# Designing a minibinder against FliS

The surface this binder covers is mostly helical: a spread of aromatic and aliphatic side chains, bordered by charged residues and a polar loop. It belongs to the flagellar secretion chaperone FliS from Limnohabitans.

Target sequence: MYLSVHAKAAKAYRHIDAVTQVDGASPGQLLILLFENLHSQLLRAHKALGENNIADKGLALGKAVRILDEGLKAALTKNTDDVFTQSLGDLYGYCAKRLTQANFYNDPLPIEEVIRLMNPIAEAWKSIVAQQAQALRPMEVA

Starting binder, 79 residues: MSFDPNATPEEAVEFARRFVERAREVLESGDEEGVITLAAGLKAYVEFGEIKGLLTDEEALEFYSEAASLLMSVIRSRQ

Backbone model:
Amino acid sequence: MYLSVHAKAAKAYRHIDAVTQVDGASPGQLLILLFENLHSQLLRAHKALGENNIADKGLALGKAVRILDEGLKAALTKNTDDVFTQSLGDLYGYCAKRLTQANFYNDPLPIEEVIRLMNPIAEAWKSIVAQQAQALRPMEVA
Amino acid sequence: MSFDPNATPEEAVEFARRFVERAREVLESGDEEGVITLAAGLKAYVEFGEIKGLLTDEEALEFYSEAASLLMSVIRSRQ
């Protein structure tokens, strides 16, 4: 009764034009691509703001908000009645709101907050995928 | 509600505890993707609690440890 995480993440990624190499990626790898692109845009925005490059800051924050609202929120599809799963969607919405505020006020602090909030989520998925990749090392079992 | 910056410290601790309880239920059901999602959410909630001053350092460490345990359980179940 829901799109798989893979299907939703792939669709959202192509829609927001975040990465062109989504074909063949596992569901976890697609989420990691979204988290990594988000992190990259946040760092780009933070740097641009410190350099008074308002145009680049606006572009980076616009992409970050789209990743949150259109990519990550869309990927949350299972057990929509689960309060705690819904809370993660609420976090993505909170983050998008904070970045919109950073953009409007040229304020780096909401960018720093969003980086801190999103890092634990990215780390959780990366740790699982890294363990799977480590287990798949060519370890010929005879 | 969930990520409410106006929550009291007591509400934040209680929500984090319920978060752990829910994640353990999902682990018992065998839903690995669900466990990863909830453990990730718990870690983010703890970071939120620290940023907003809703959790003490000791409380945050305990909840991070719970999240790590959940993720390790998923890793072990795949080996």
């Amino acid at each position: 009764m829901y799109l798989s995480v893979h299907a939703k993440a792939a669709k959202a990624y192509r829609h927001i034009d975040a990465v062109t190499q989504v074909d063949g990626a596992s569901p976890g790898q697609l989420l990691i691509l979204l988290f990594e692109n988000l992190h990259s845009q946040l760092l780009r925005a933070h740097k641009a703001l410190g350099e008074n490059n308002i145009a680049d800051k606006g572009l980076a924050l616009g992409k970050a908000v789209r990743i949150l609202d259109e990519g990550l929120k869309a990927a949350l599809t299972k057990n929509t009645d689960d309060v705690f799963t819904q809370s993660l969607g609420d976090l993505y919405g909170y983050c998008a709101k904070r970045l919109t505020q950073a953009n409007f006020y040229n304020d780096p602090l909401p960018i720093e907050e969003v980086i801190r909030l999103m890092n634990p989520i990215a780390e959780a998925w990366k740790s699982i995928v890294a363990q799977q990749a480590q287990a798949l090392r060519p370890m010929e079992v005879a | 509600m969930s990520f409410d910056p106006n929550a009291t410290p007591e509400e934040a601790v209680e929500f984090a505890r319920r978060f752990v309880e829910r994640a353990r239920e999902v682990l018992e059901s065998g839903d690995e993707e669900g466990v990863i999602t909830l453990a990730a959410g718990l870690k983010a909630y703890v970071e939120f609690g620290e940023i907003k001053g809703l959790l003490t350092d000791e409380e945050a460490l305990e909840f991070y440890s719970e999240a790590a345990s959940l993720l390790m359980s998923v890793i072990r179940s795949r080996q």

Binder helix 1 lies against target Phe84, helix 2 runs across target Leu117 and Ile121, and helix 3 covers target Ile128. All structures and outcomes here come from computation, not from experiment. Each step makes one change to the running best, initially the starting binder.

## Step 1: p.Ile36Leu

Problem: What is p.Ile36Leu likely to do to binding?

Solution: Likely diminish it. Binder Ile36, in helix 2, rests against target Trp125 and Ile128. Leucine yields no reliable model of the complex. The two side chains are equal in size, so the position of the branch may matter.

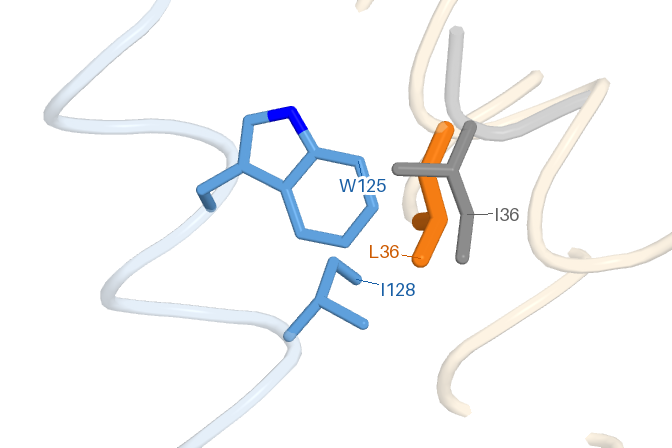
The p.Ile36Leu change, with the old side chain gray, the new one orange, and target Trp125 and Ile128 blue. These views use one predicted model apiece and draw its polar contacts as dashes; the text goes by what most predictions agree on, which may be fewer bonds.

## Step 2: p.Phe19Met

Problem: Does binding get worse or better with p.Phe19Met?

Solution: Much worse, most likely. Binder Phe19, in helix 1, meets target Phe84. The methionine variant cannot be placed with confidence; perhaps a flexible chain is a poor substitute for a broad aromatic face.

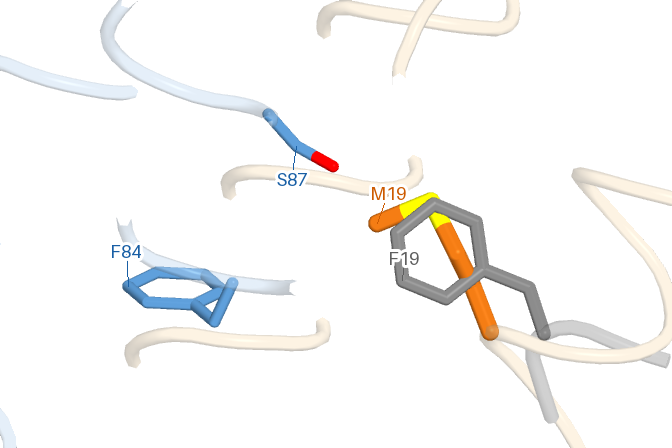
The p.Phe19Met change beside target Phe84 and Ser87.

## Step 3: p.Glu47Asp

Problem: After p.Glu47Asp, how well does this binder bind?

Solution: Probably far less well than before. Binder Glu47, in helix 2, forms a salt bridge with target Arg116 and touches target Leu117. Aspartate keeps the charge but is one carbon shorter, suggesting that reach matters, though its pose is too uncertain to confirm this.

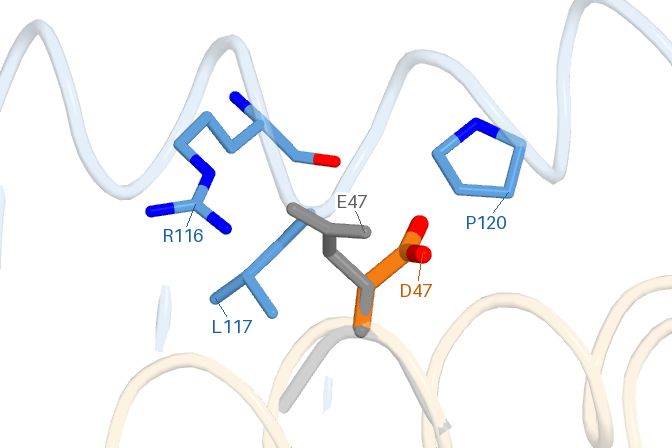
The p.Glu47Asp variant laid onto the earlier pose, near target Arg116, Leu117 and Pro120.

## Step 4: p.Ile36Val

Problem: Is binding gained or reduced with p.Ile36Val?

Solution: Gained, by prediction. Valine touches target Trp125 and Ile128 as isoleucine does, so the contacts alone do not explain the gain. A smaller side chain that still branches at the beta carbon may fit more comfortably. The change is carried forward.

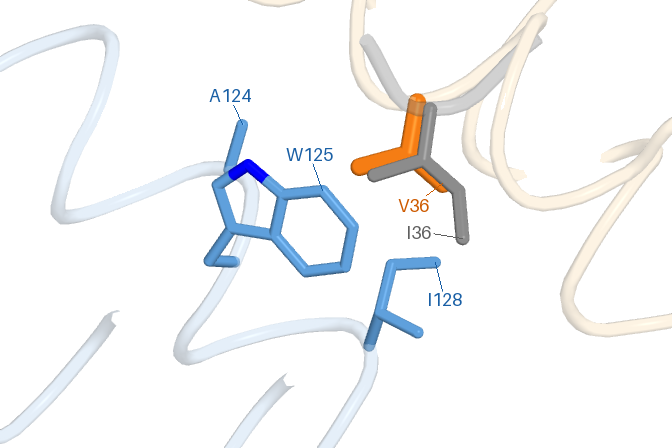
The p.Ile36Val change beside target Ala124, Trp125 and Ile128.

## Step 5: p.Phe15Leu

Problem: How should p.Phe15Leu rank against the running best?

Solution: Far below it in predicted binding. Binder Phe15, in helix 1, presses against target Phe84, which leucine only grazes. Hydrophobic character seems insufficient without the ring's reach.

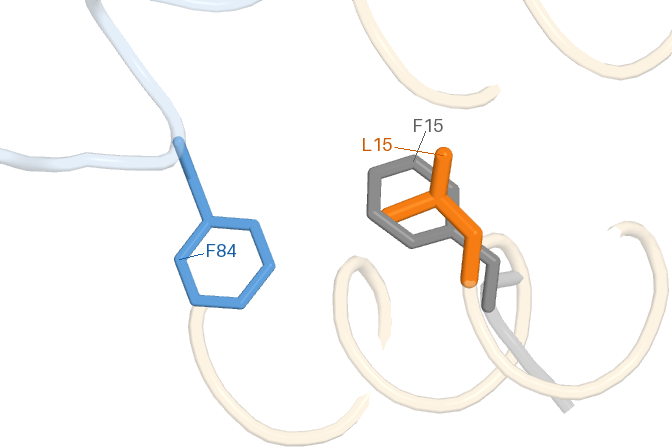
The p.Phe15Leu change beside target Phe84.

## Step 6: p.Lys52Thr

Problem: What is the likely effect of p.Lys52Thr on binding?

Solution: A sharp drop is likely. Binder Lys52, in helix 2, makes a hydrogen bond to target Tyr94 and a salt bridge to target Glu113. The variant has no dependable pose, but short, neutral threonine presumably cannot replace those links.

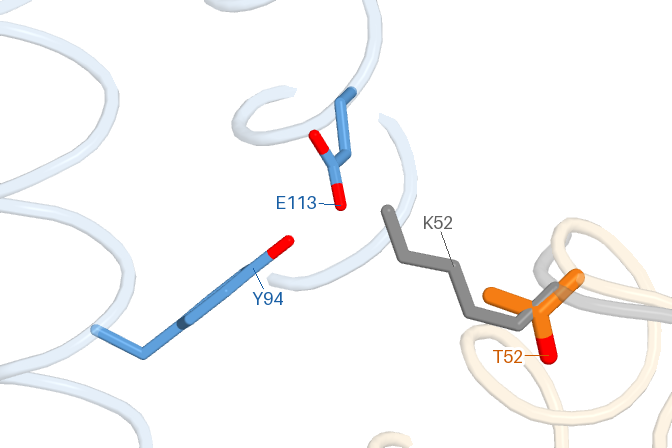
The p.Lys52Thr variant laid onto the earlier pose, near target Tyr94 and Glu113.

## Step 7: p.Leu38Thr

Problem: Is binding worse or better with p.Leu38Thr?

Solution: Far worse, most likely. Binder Leu38, in helix 2, sits against target Phe84, whereas the smaller, more polar threonine finds no lasting partner. Further along that helix, binder Ala44 loses target Ile121, and binder Phe48 and Ile51 lose target Leu117. A new contact between binder Val36 and target Ala124 apparently cannot compensate.

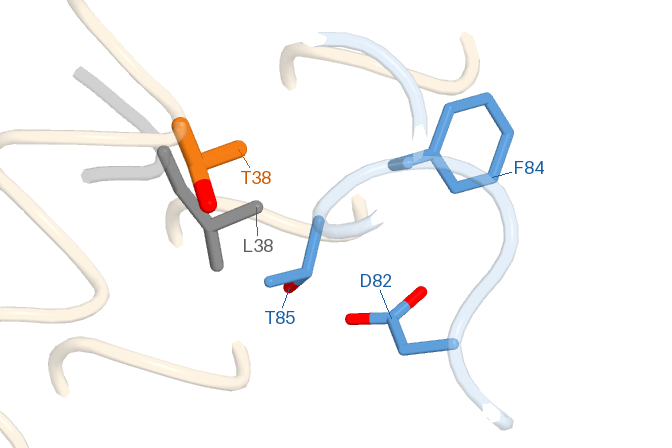
The p.Leu38Thr change beside target Asp82, Phe84 and Thr85.

## Step 8: p.Val74Trp

Problem: How well does the binder bind after p.Val74Trp?

Solution: Probably less well than before. Binder Val74, in helix 3, touches target Ile128; tryptophan meets target Gln131 instead. Binder Leu71 and Ile75 also lose target Ile128, and Leu71 loses target Ala124. The bulky ring may push the helix off this hydrophobic patch.

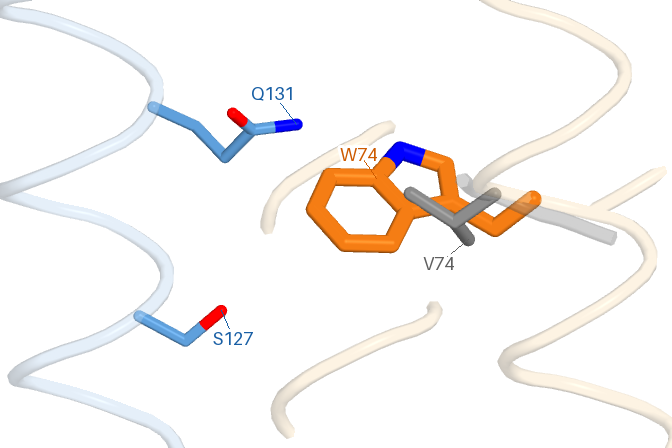
The p.Val74Trp change, with the old binder laid onto the new pose, near target Ser127 and Gln131.

## Step 9: p.Gly34His

Problem: Does p.Gly34His increase or reduce binding?

Solution: A large increase is predicted. Binder Gly34, in helix 2, makes no consistent target contact. Histidine hydrogen-bonds to target Asn79, Asp82 and Thr85, and binder Glu33 regains a salt bridge to target Lys78 seen in the starting design. A ring that both donates and accepts hydrogen bonds plausibly suits this polar edge. The change joins Val36 in the running best.

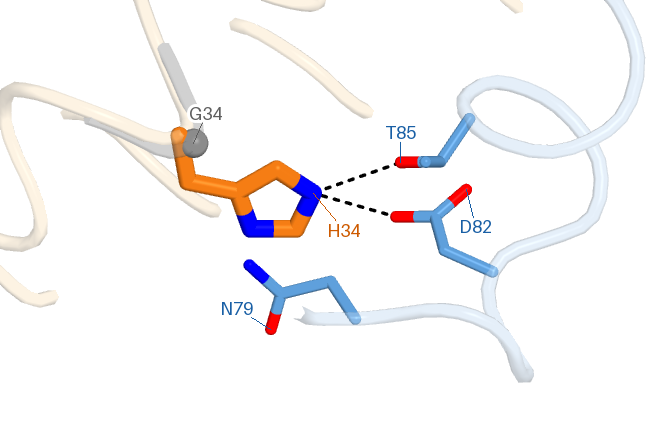
The p.Gly34His change beside target Asn79, Asp82 and Thr85.

## Step 10: p.Phe19Trp

Problem: Where should p.Phe19Trp rank relative to the running best?

Solution: Far above it in modelled binding. Tryptophan keeps the contact with target Phe84 and extends to target Ser87. Binder Phe3, in the N-terminal loop, gains a backbone hydrogen bond to that serine and contacts with target Asp90 and Tyr94. Taken with the methionine result, this suggests a preference for a broad aromatic surface. The change is kept.

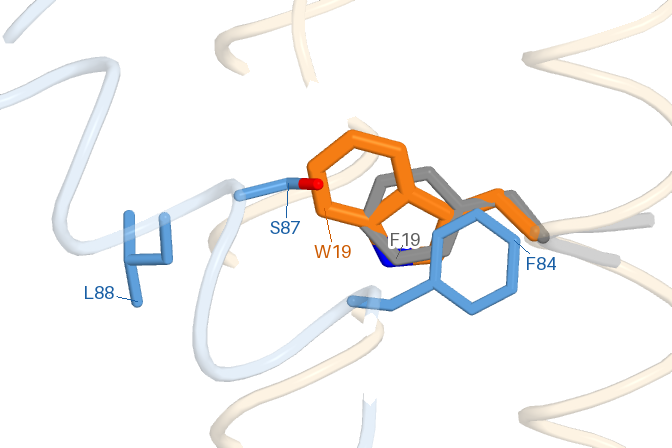
The p.Phe19Trp change beside target Phe84, Ser87 and Leu88.

## Step 11: p.Glu47Asp

Problem: What is p.Glu47Asp likely to do to binding now that the binder carries Trp19, His34 and Val36?

Solution: Likely diminish it greatly, again. Aspartate loses glutamate's salt bridge and only brushes target Arg116, Leu117 and Pro120, consistent with insufficient reach. Elsewhere, binder Ser2 gains hydrogen bonds to target Ser87 and Asp90, but binder Phe3 loses its backbone hydrogen bond, binder Pro5 leaves target Tyr94, and binder Phe15 leaves target Ser87.

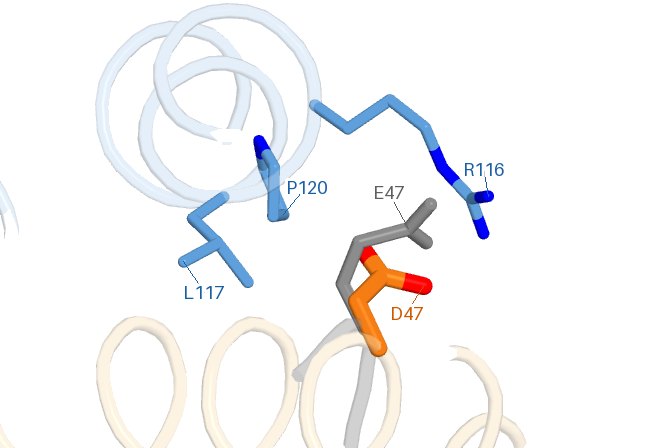
The p.Glu47Asp change beside target Arg116, Leu117 and Pro120.

## Step 12: p.Val36Phe

Problem: Does p.Val36Phe make binding worse or better?

Solution: Worse, most likely. Phenylalanine keeps valine's contacts with target Trp125 and Ile128 and adds target Ala124. However, binder His34 loses its hydrogen bond to target Thr85, and binder Arg78 shifts from target Gln132 to Ile128. The extra bulk may disturb the surrounding fit.

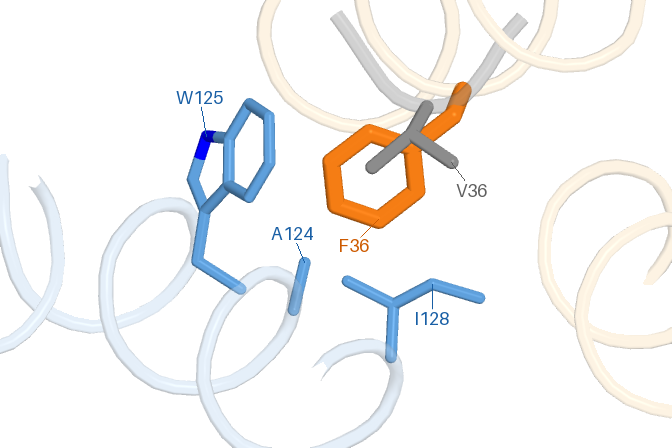
The p.Val36Phe change beside target Ala124, Trp125 and Ile128.

## Step 13: p.Arg78Glu

Problem: After p.Arg78Glu, how well does the binder hold its target?

Solution: Probably about as well as before. Binder Arg78, in helix 3, lies against target Gln132; glutamate does too, adding a hydrogen bond. A neutral amide can partner either charge, which may explain the tolerance. The running best retains arginine.

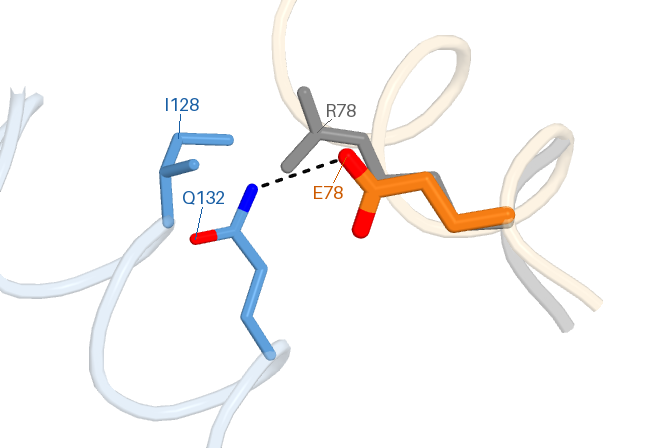
The p.Arg78Glu change beside target Ile128 and Gln132.

## Step 14: p.Glu47Lys

Problem: Is binding gained or reduced with p.Glu47Lys?

Solution: Neither; it is predicted to be roughly unchanged. Lysine gives up the salt bridge with target Arg116 but lies along target Leu117 and Pro120. Since reversing the charge is tolerated and shortening the chain is not, length appears to matter more than charge. Glutamate stays.

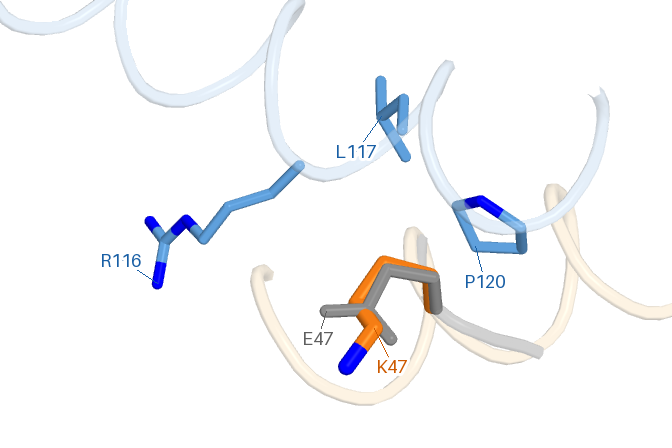
The p.Glu47Lys change beside target Arg116, Leu117 and Pro120.

## Step 15: p.Phe48Ile

Problem: How should p.Phe48Ile rank against the running best?

Solution: Far below it in expected binding. Binder Phe48, in helix 2, spans target Tyr94 and Leu117; isoleucine reaches only the latter. Binder Phe3 also parts from target Ser87 and Asp90, although binder Glu33 picks up target Trp125. The ring may help seat the binder's N-terminal loop.

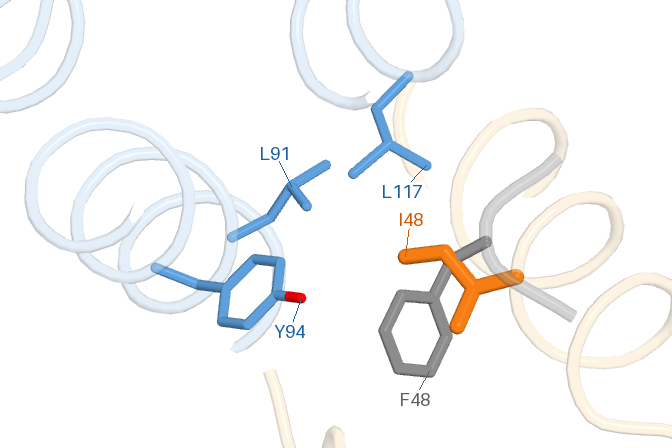
The p.Phe48Ile change beside target Leu91, Tyr94 and Leu117.

## Step 16: p.Ala40Asn

Problem: What is p.Ala40Asn likely to do to binding?

Solution: Likely weaken it severely. Both side chains touch target Ile121 from helix 2, but with asparagine, binder Leu71 loses target Ala124. That modest difference hardly explains the drop; burying a larger, polar amide against a hydrophobic surface may be the real cost.

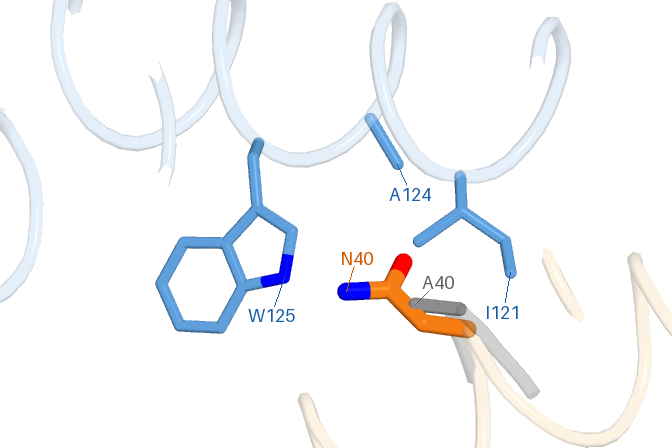
The p.Ala40Asn change beside target Ile121, Ala124 and Trp125.

## The resulting design: p.Phe19Trp/p.Gly34His/p.Ile36Val

The best design overall is the one from step 10. It is predicted to bind far better than the starting binder, and its interface is modelled with confidence.

Final sequence: MSFDPNATPEEAVEFARRWVERAREVLESGDEEHVVTLAAGLKAYVEFGEIKGLLTDEEALEFYSEAASLLMSVIRSRQ

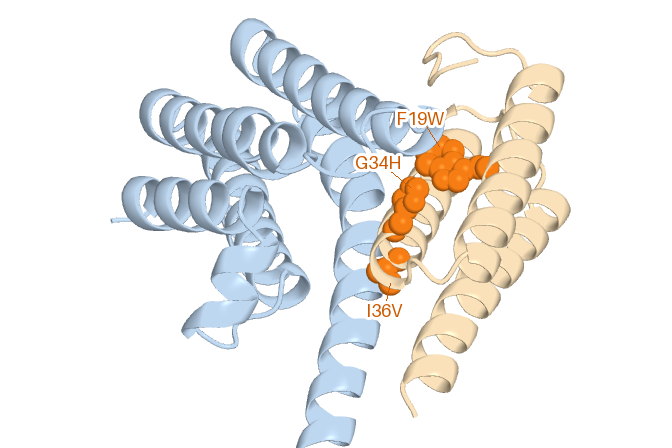
The whole final complex, with the target pale blue, the binder pale orange and the p.Phe19Trp/p.Gly34His/p.Ile36Val side chains as orange spheres.

## What FliS wants from a binder

The predictions favor large hydrophobic side chains around target Phe84, supplied by binder Phe15, Trp19 and Leu38, and a ring at binder position 48 spanning target Tyr94 and Leu117. Smaller replacements fare badly at all of these positions.

Against target Ile121, Trp125 and Ile128, they favor compact nonpolar residues: binder Ala40, Val36 and Val74. Bulky rings at 36 or 74, leucine at 36 and asparagine at 40 are best avoided.

At the polar margins, they favor side chains that reach their partners: binder His34 for hydrogen bonds around target Asp82, and binder Lys52 for target Tyr94 and Glu113. Binder position 78 accepts arginine or glutamate. Position 47 also accepts either charge, as glutamate or lysine, but the shorter aspartate is predicted to bind much less well.